Client: The target is a HIRAN domain-containing protein from Clostridium: MDKNKHFLINLDNGGGIIRHIKNGSLGLPFNDEIYLLTVKVSGIKYYLEELSTKIKHKDKIILIREPENKYDKYAISVLNVKNEKIGYVPRDKNKIFSRIMDGGKVLTGEIRFIETYENGIDEIWIKIIMKDF

The starting nanobody, numbered sequentially along its chain, is: QWQLVESGGGLVQAGGSLRLSCTASGFPVSMIIMGWYRQTAGNEREWVAFIDDEGNKDYADSVEGRFTISRDNAKNTVYLQMNSLKPEDTAVYYCAALPGFRGRSGGFGYWGQGTPVTVSS

Modelled complex:
Amino acid sequence: MDKNKHFLINLDNGGGIIRHIKNGSLGLPFNDEIYLLTVKVSGIKYYLEELSTKIKHKDKIILIREPENKYDKYAISVLNVKNEKIGYVPRDKNKIFSRIMDGGKVLTGEIRFIETYENGIDEIWIKIIMKDF
Amino acid sequence: QWQLVESGGGLVQAGGSLRLSCTASGFPVSMIIMGWYRQTAGNEREWVAFIDDEGNKDYADSVEGRFTISRDNAKNTVYLQMNSLKPEDTAVYYCAALPGFRGRSGGFGYWGQGTPVTVSS
Repeated sequence: MDKNKHFLINLDNGGGIIRHIKNGSLGLPFNDEIYLLTVKVSGIKYYLEELSTKIKHKDKIILIREPENKYDKYAISVLNVKNEKIGYVPRDKNKIFSRIMDGGKVLTGEIRFIETYENGIDEIWIKIIMKDF
Repeated sequence: QWQLVESGGGLVQAGGSLRLSCTASGFPVSMIIMGWYRQTAGNEREWVAFIDDEGNKDYADSVEGRFTISRDNAKNTVYLQMNSLKPEDTAVYYCAALPGFRGRSGGFGYWGQGTPVTVSS
């Protein structure tokens, strides 16, 4: 249905866990990946000019918890693999992800969509993936 | 808990080779972006190479063609094969797991203690 209105843990195409069964192993659980959500990265205008490389579709990103952030205790920064900050997970969506990370789960992701406007990048969208191990 | 242990550093003549190893415990290296970084005294840590969870690799311009990153999932170990070494490759080399979070604000994830490499002319 409409994708924009749901902030839920969303298994990609209605069965992500089932689609990760690969070897016919009857043992559970599997070490696998679970797609959670695609979000727009906040604050990119403060960071894009400092990046050493251009951002492109499918670039891997790193999510870092910032529990000591004085403006938002649920803050999660978004970095490229060279450890350069791109922005933040949106404040209106970060609480569930921060609790998952604080509970010991690893969240990663990649660039899903880049929108350009006039003289540069206007929006960066990342998909957030939980590594289940 | 997660740990990374680097080994293989040492003294080598220019033009020589070294292989660095990074053995991980607590997580599978096949599921995490793994990287090598290096640092000389008085400078910021410099990215050298990464291998991601899909096996894609990339290298800093200064080492491309000379260094090769690889991993052995059965041994849970990542390698950096360094060939045609130059004196400017002298540094402490760090293995890193870059999954995002296991540290506090501003962290890079997990790091080893480093293994020093000295390349003499």

Consultant: Every structure and every verdict on binding here is computed, not measured.

Client: The first trial pairs Met31Asp with Ile33Val in the binder's CDR1. What happens?

Consultant: Met31 lies against the target's Asn31, Asp32, Lys131 and Phe133, and Ile33 against its Lys60 and Val81. The pair is predicted to diminish binding, so the starting design remains the parent, our running best. No reliable pose emerges. A carboxylate may be unwelcome beside the target's Asp32, but this trial cannot separate the swaps.

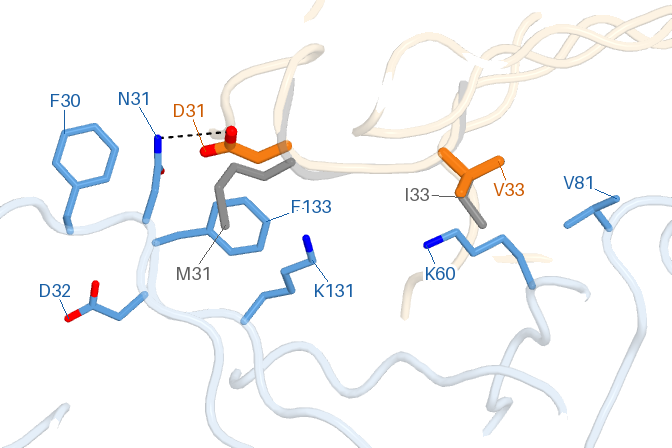
Met31Asp and Ile33Val, with old side chains gray, new ones orange, and target residues including Asp32, Lys60, Val81 and Phe133 blue. Only one of the repeated predictions is pictured each time, with dashes for its possible hydrogen bonds; some don't hold up in repeat predictions, and the text doesn't count them.

Client: What about Pro99Leu in CDR3?

Consultant: Pro99 rests on the target's Val106. The variant ranks about level with the parent and is not kept. Its placement is uncertain, so leucine's contacts are unknown.

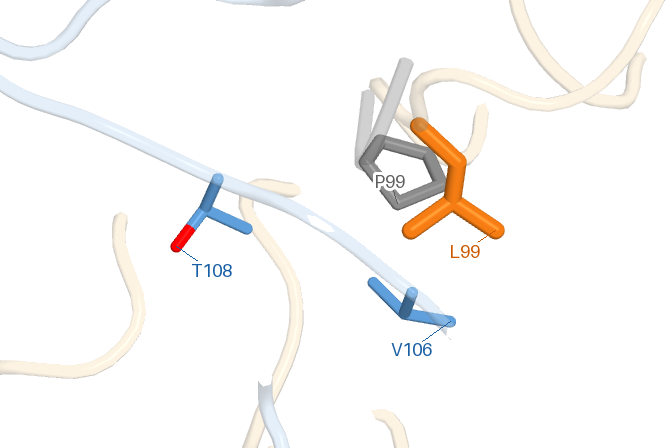
Pro99Leu beside the target's Val106 and Thr108.

Client: And Ile32Phe in CDR1 with Phe101Tyr in CDR3?

Consultant: Ile32 touches the target's Phe133, and Phe101 its Arg65. Together the swaps give a predicted loss. Both add bulk, but there is no trustworthy pose, and neither can be blamed alone.

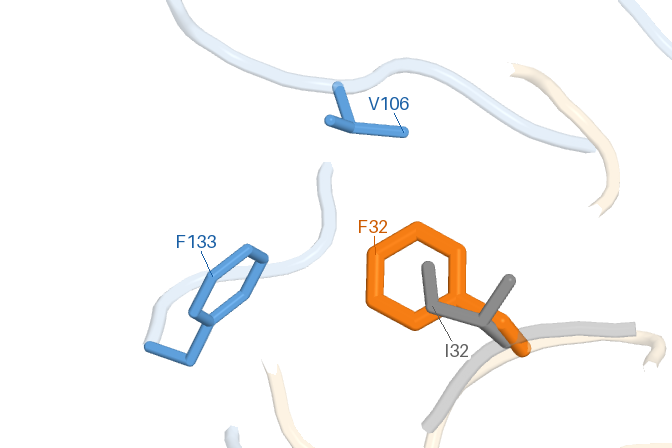
Ile32Phe with the target's Val106 and Phe133.

Client: How does Asp52Trp in CDR2 fare?

Consultant: Asp52 sits against the target's Lys60. This swap ranks lower. The geometry is unresolved, though a small acid plausibly suits a neighbouring lysine better than a large, uncharged ring does.

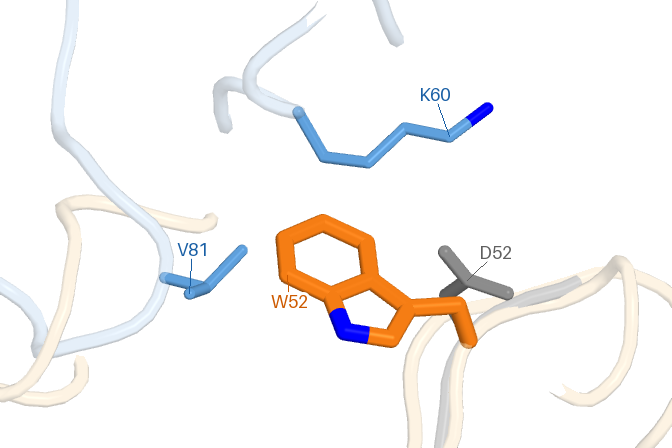
Asp52Trp laid onto the parent's pose, near the target's Lys60 and Val81.

Client: What does Ile33Trp do?

Consultant: It replaces the isoleucine touching the target's Lys60 and Val81, and the modelled interface deteriorates. Tryptophan may be too large for that space, although the pose is too doubtful to show it.

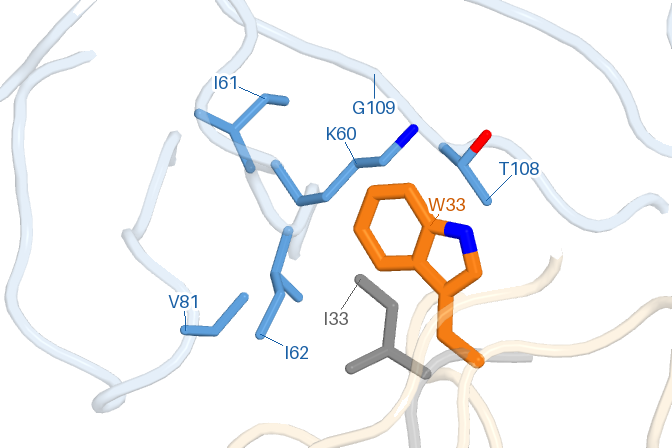
Ile33Trp among the target's Lys60, Ile62, Val81 and Thr108.

Client: Suppose CDR3 takes both Gly100Ile and Arg104Leu?

Consultant: Gly100 only grazes the target's Ile62, Leu63 and Ile64, as Arg104 does its Arg65, Pro67 and Glu68. Predicted binding is essentially unchanged, and the parent stays. No dependable structure shows whether the added hydrophobic groups find partners.

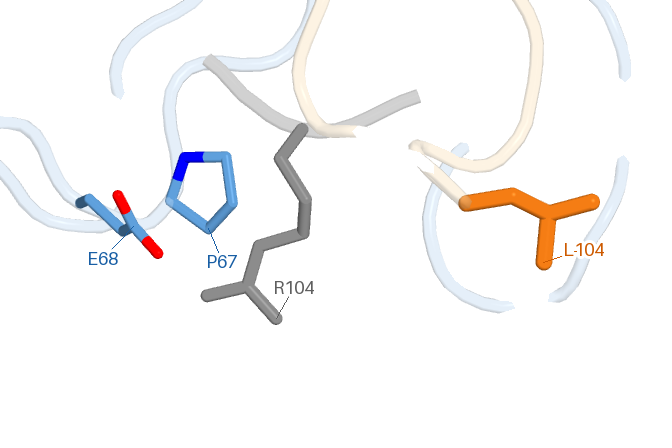
Arg104Leu superimposed on the parent's pose, by the target's Pro67 and Glu68.

Client: What comes of Glu54Asp in CDR2?

Consultant: Glu54 forms a salt bridge with the target's Lys60 but also approaches its negatively charged Glu110. The swap ranks about the same and is not adopted. Aspartate keeps the bridge without the close like charge, suggesting that either acid serves and the repulsion costs little.

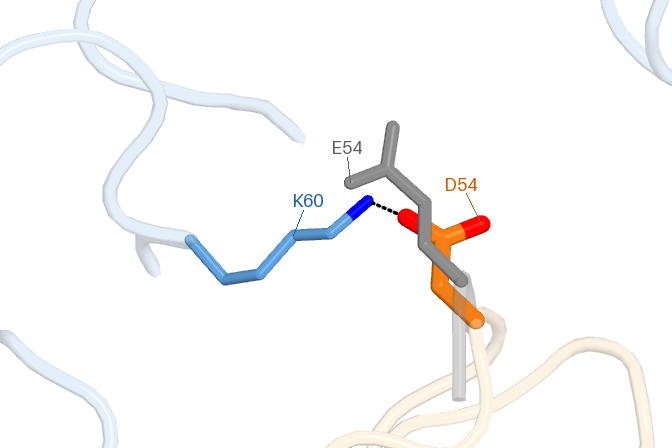
Glu54Asp next to the target's Lys60.

Client: And Lys57Thr, in the same loop?

Consultant: Lys57 has no lasting contact with the target. The swap is predicted to boost binding, and this variant becomes the parent. Threonine has no lasting contact either, although the binder's Pro99 now reaches the target's Thr108. The effect may be indirect; the contacts do not really explain it.

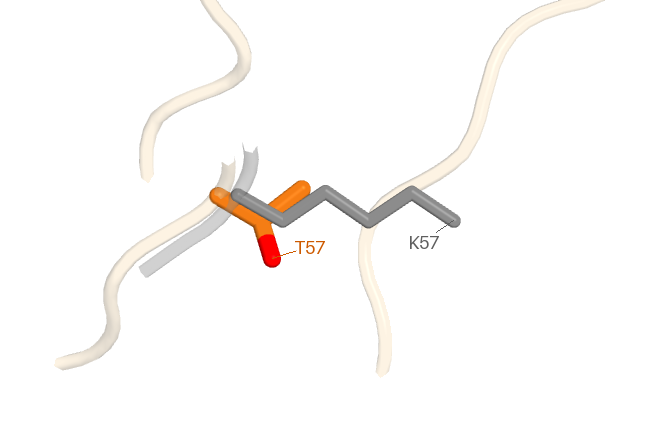
Lys57Thr, with no target residue near enough to draw.

Client: On that parent, what does Pro99Val do?

Consultant: Pro99 starts against the target's Val106 and Thr108. The modelled interface improves, and valine is carried forward. It touches only Val106, so extra contacts are not the explanation. Since leucine made no difference on the earlier parent, a compact, branched side chain may matter more than simply removing proline.

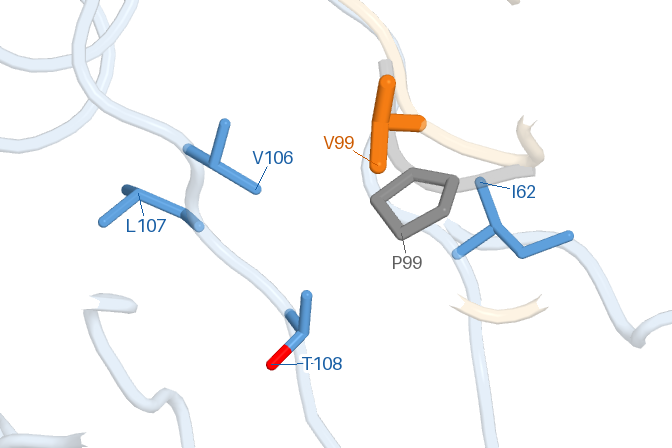
Pro99Val near the target's Ile62, Val106 and Thr108.

Client: How about Phe27Ile in CDR1?

Consultant: Phe27 leans on the target's Phe133. The result is a predicted loss. Isoleucine still meets Phe133, but the binder's Trp2 no longer does, so the original ring probably helps organize an aromatic cluster there.

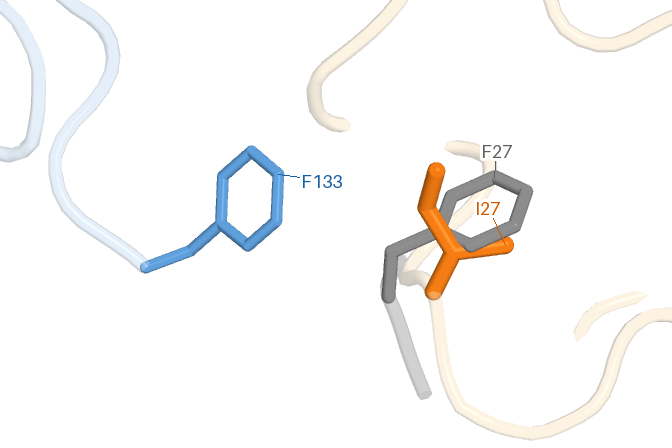
Phe27Ile beside the target's Phe133.

Client: This trial combines Ile32Phe with Phe101Gly. How does it compare?

Consultant: Ile32 contacts the target's Phe133, while in this parent Phe101 lies on the target's Gly104, Lys105 and Val106. The pair ranks higher, and both swaps are kept.

Phe32 spans the target's Val106, Thr108, Lys131 and Phe133, whereas Gly101 merely brushes its Ile64 and Arg65. The binder's Met31 gains a backbone hydrogen bond to the target's Lys131, and framework Tyr37 loses its bond to the target's Val81 backbone. Phe32 ranked lower alongside Tyr101, so perhaps removing the ring at binder position 101 frees room around Val106. However, the parents differ, and neither swap is tested alone.

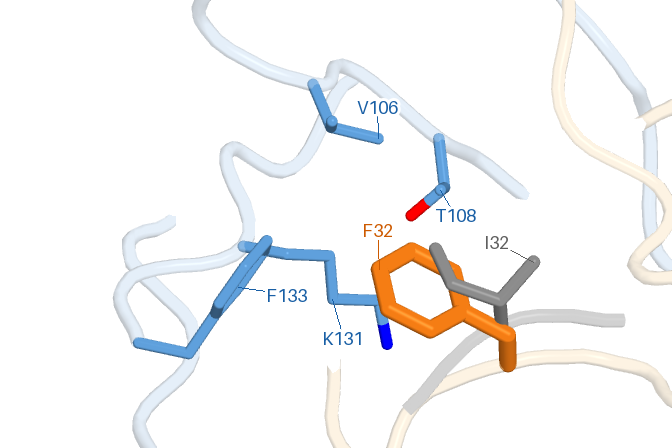
Ile32Phe amid the target's Val106, Thr108, Lys131 and Phe133.

Client: What follows from Phe108Leu in CDR3?

Consultant: Phe108 nestles against the target's Ile62, Ile64 and Asn83. There is a large predicted loss. Leucine hardly reaches Ile62 and Asn83, which suggests that this patch needs the breadth of a ring as well as hydrophobicity.

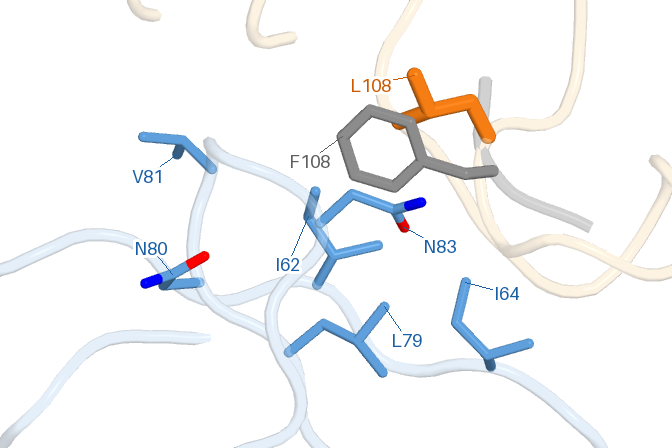
Phe108Leu with the target's Ile62, Ile64, Leu79, Val81 and Asn83.

Client: And Gly103Asn, also in CDR3?

Consultant: Gly103 skims the target's Arg65 and Pro67. The swap is predicted to diminish binding. Asparagine finds no stable partner, and although the binder's Tyr37 regains its hydrogen bond, Glu54 loses its salt bridge to the target's Lys60. Glycine may allow a loop shape that seats the whole binder better.

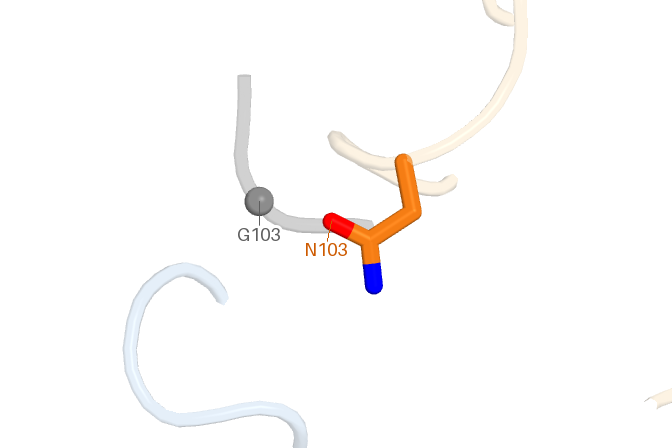
Gly103Asn, with the parent laid onto the new pose and no target residue close enough to show.

Client: Where does Pro28Trp in CDR1 land?

Consultant: Pro28 fits against the target's Asn31 and Phe133. The modelled interface deteriorates sharply. Tryptophan holds no consistent contact, while the binder's Phe27 lets go of Phe133 and its Met31 stops packing against the target's Asp32 and Lys131. Ile33 and Tyr37 gain contacts with the target's Val81, but these apparently cannot offset the disruption along CDR1.

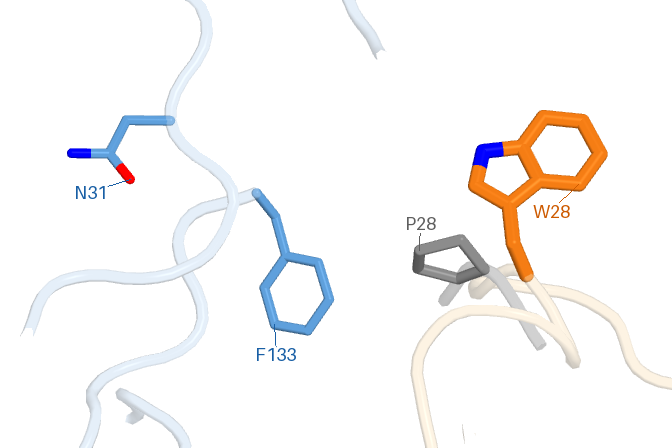
Pro28Trp by the target's Asn31 and Phe133.

Client: What about Pro28Asn?

Consultant: It removes the same proline from the target's Asn31 and Phe133, and ranks far lower. No credible pose results. With both a large and a small replacement faring badly, proline's rigid ring probably matters for shaping the loop.

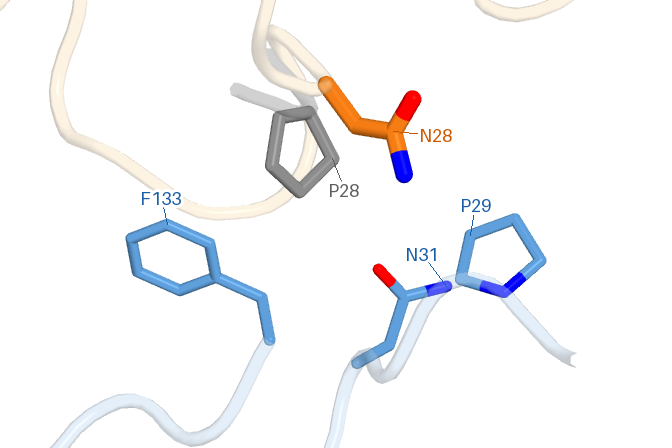
Pro28Asn near the target's Pro29, Asn31 and Phe133.

Client: And Ile33Val by itself?

Consultant: In this parent, Ile33 contacts only the target's Lys60. The swap brings a predicted gain and is kept. Valine touches both Lys60 and the target's Val81, so a smaller branched residue seems to fit better, consistent with tryptophan's earlier loss. That casts suspicion on Met31Asp in the first trial, though the parent has since changed.

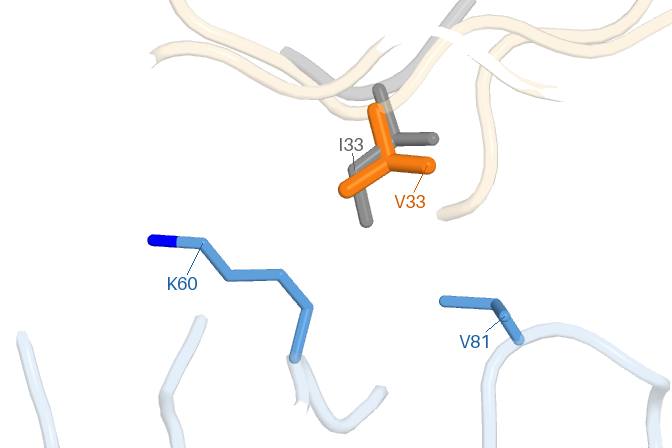
Ile33Val with the target's Lys60 and Val81.

Client: Which design is best overall?

Consultant: The one carrying Ile32Phe, Ile33Val, Lys57Thr, Pro99Val and Phe101Gly. It ranks far higher than the start, with moderate confidence in its predicted interface. Its sequence is: QWQLVESGGGLVQAGGSLRLSCTASGFPVSMFVMGWYRQTAGNEREWVAFIDDEGNTDYADSVEGRFTISRDNAKNTVYLQMNSLKPEDTAVYYCAALVGGRGRSGGFGYWGQGTPVTVSS

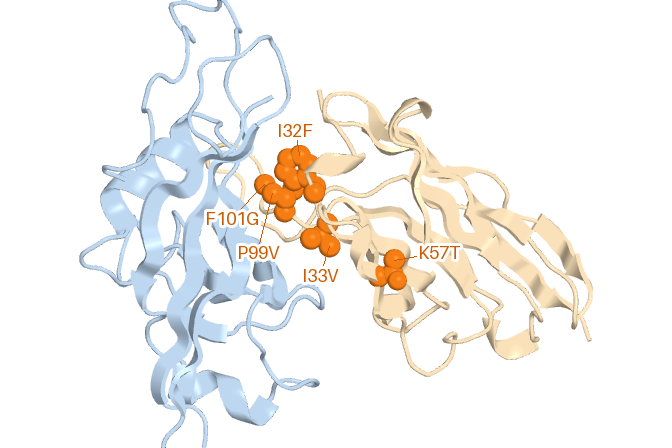
The final complex, with the target pale blue, the binder pale orange and side chains that differ from the start as orange spheres.

Client: So what does this target want from a binder?

Consultant: The predictions favor surrounding the target's Phe133 with aromatic and hydrophobic side chains: the binder's Trp2, Phe27, Pro28, Met31 and Phe32, the last paired with Gly101. A second anchor is the binder's Phe108, whose ring covers the target's Ile62, Ile64, Leu79, Val81 and Asn83.

They also favor compact valines at binder positions 33 and 99, and threonine at 57 for unclear reasons. CDR2 stays acidic, with Asp52, Asp53 and either acid at 54 facing the target's Lys60; Asp53, never varied, also bridges to its Lys131.

On the binder, the predictions argue against tryptophan at 33 or 52, isoleucine at 27 and asparagine at 103, and most strongly against replacing Pro28 or shrinking Phe108.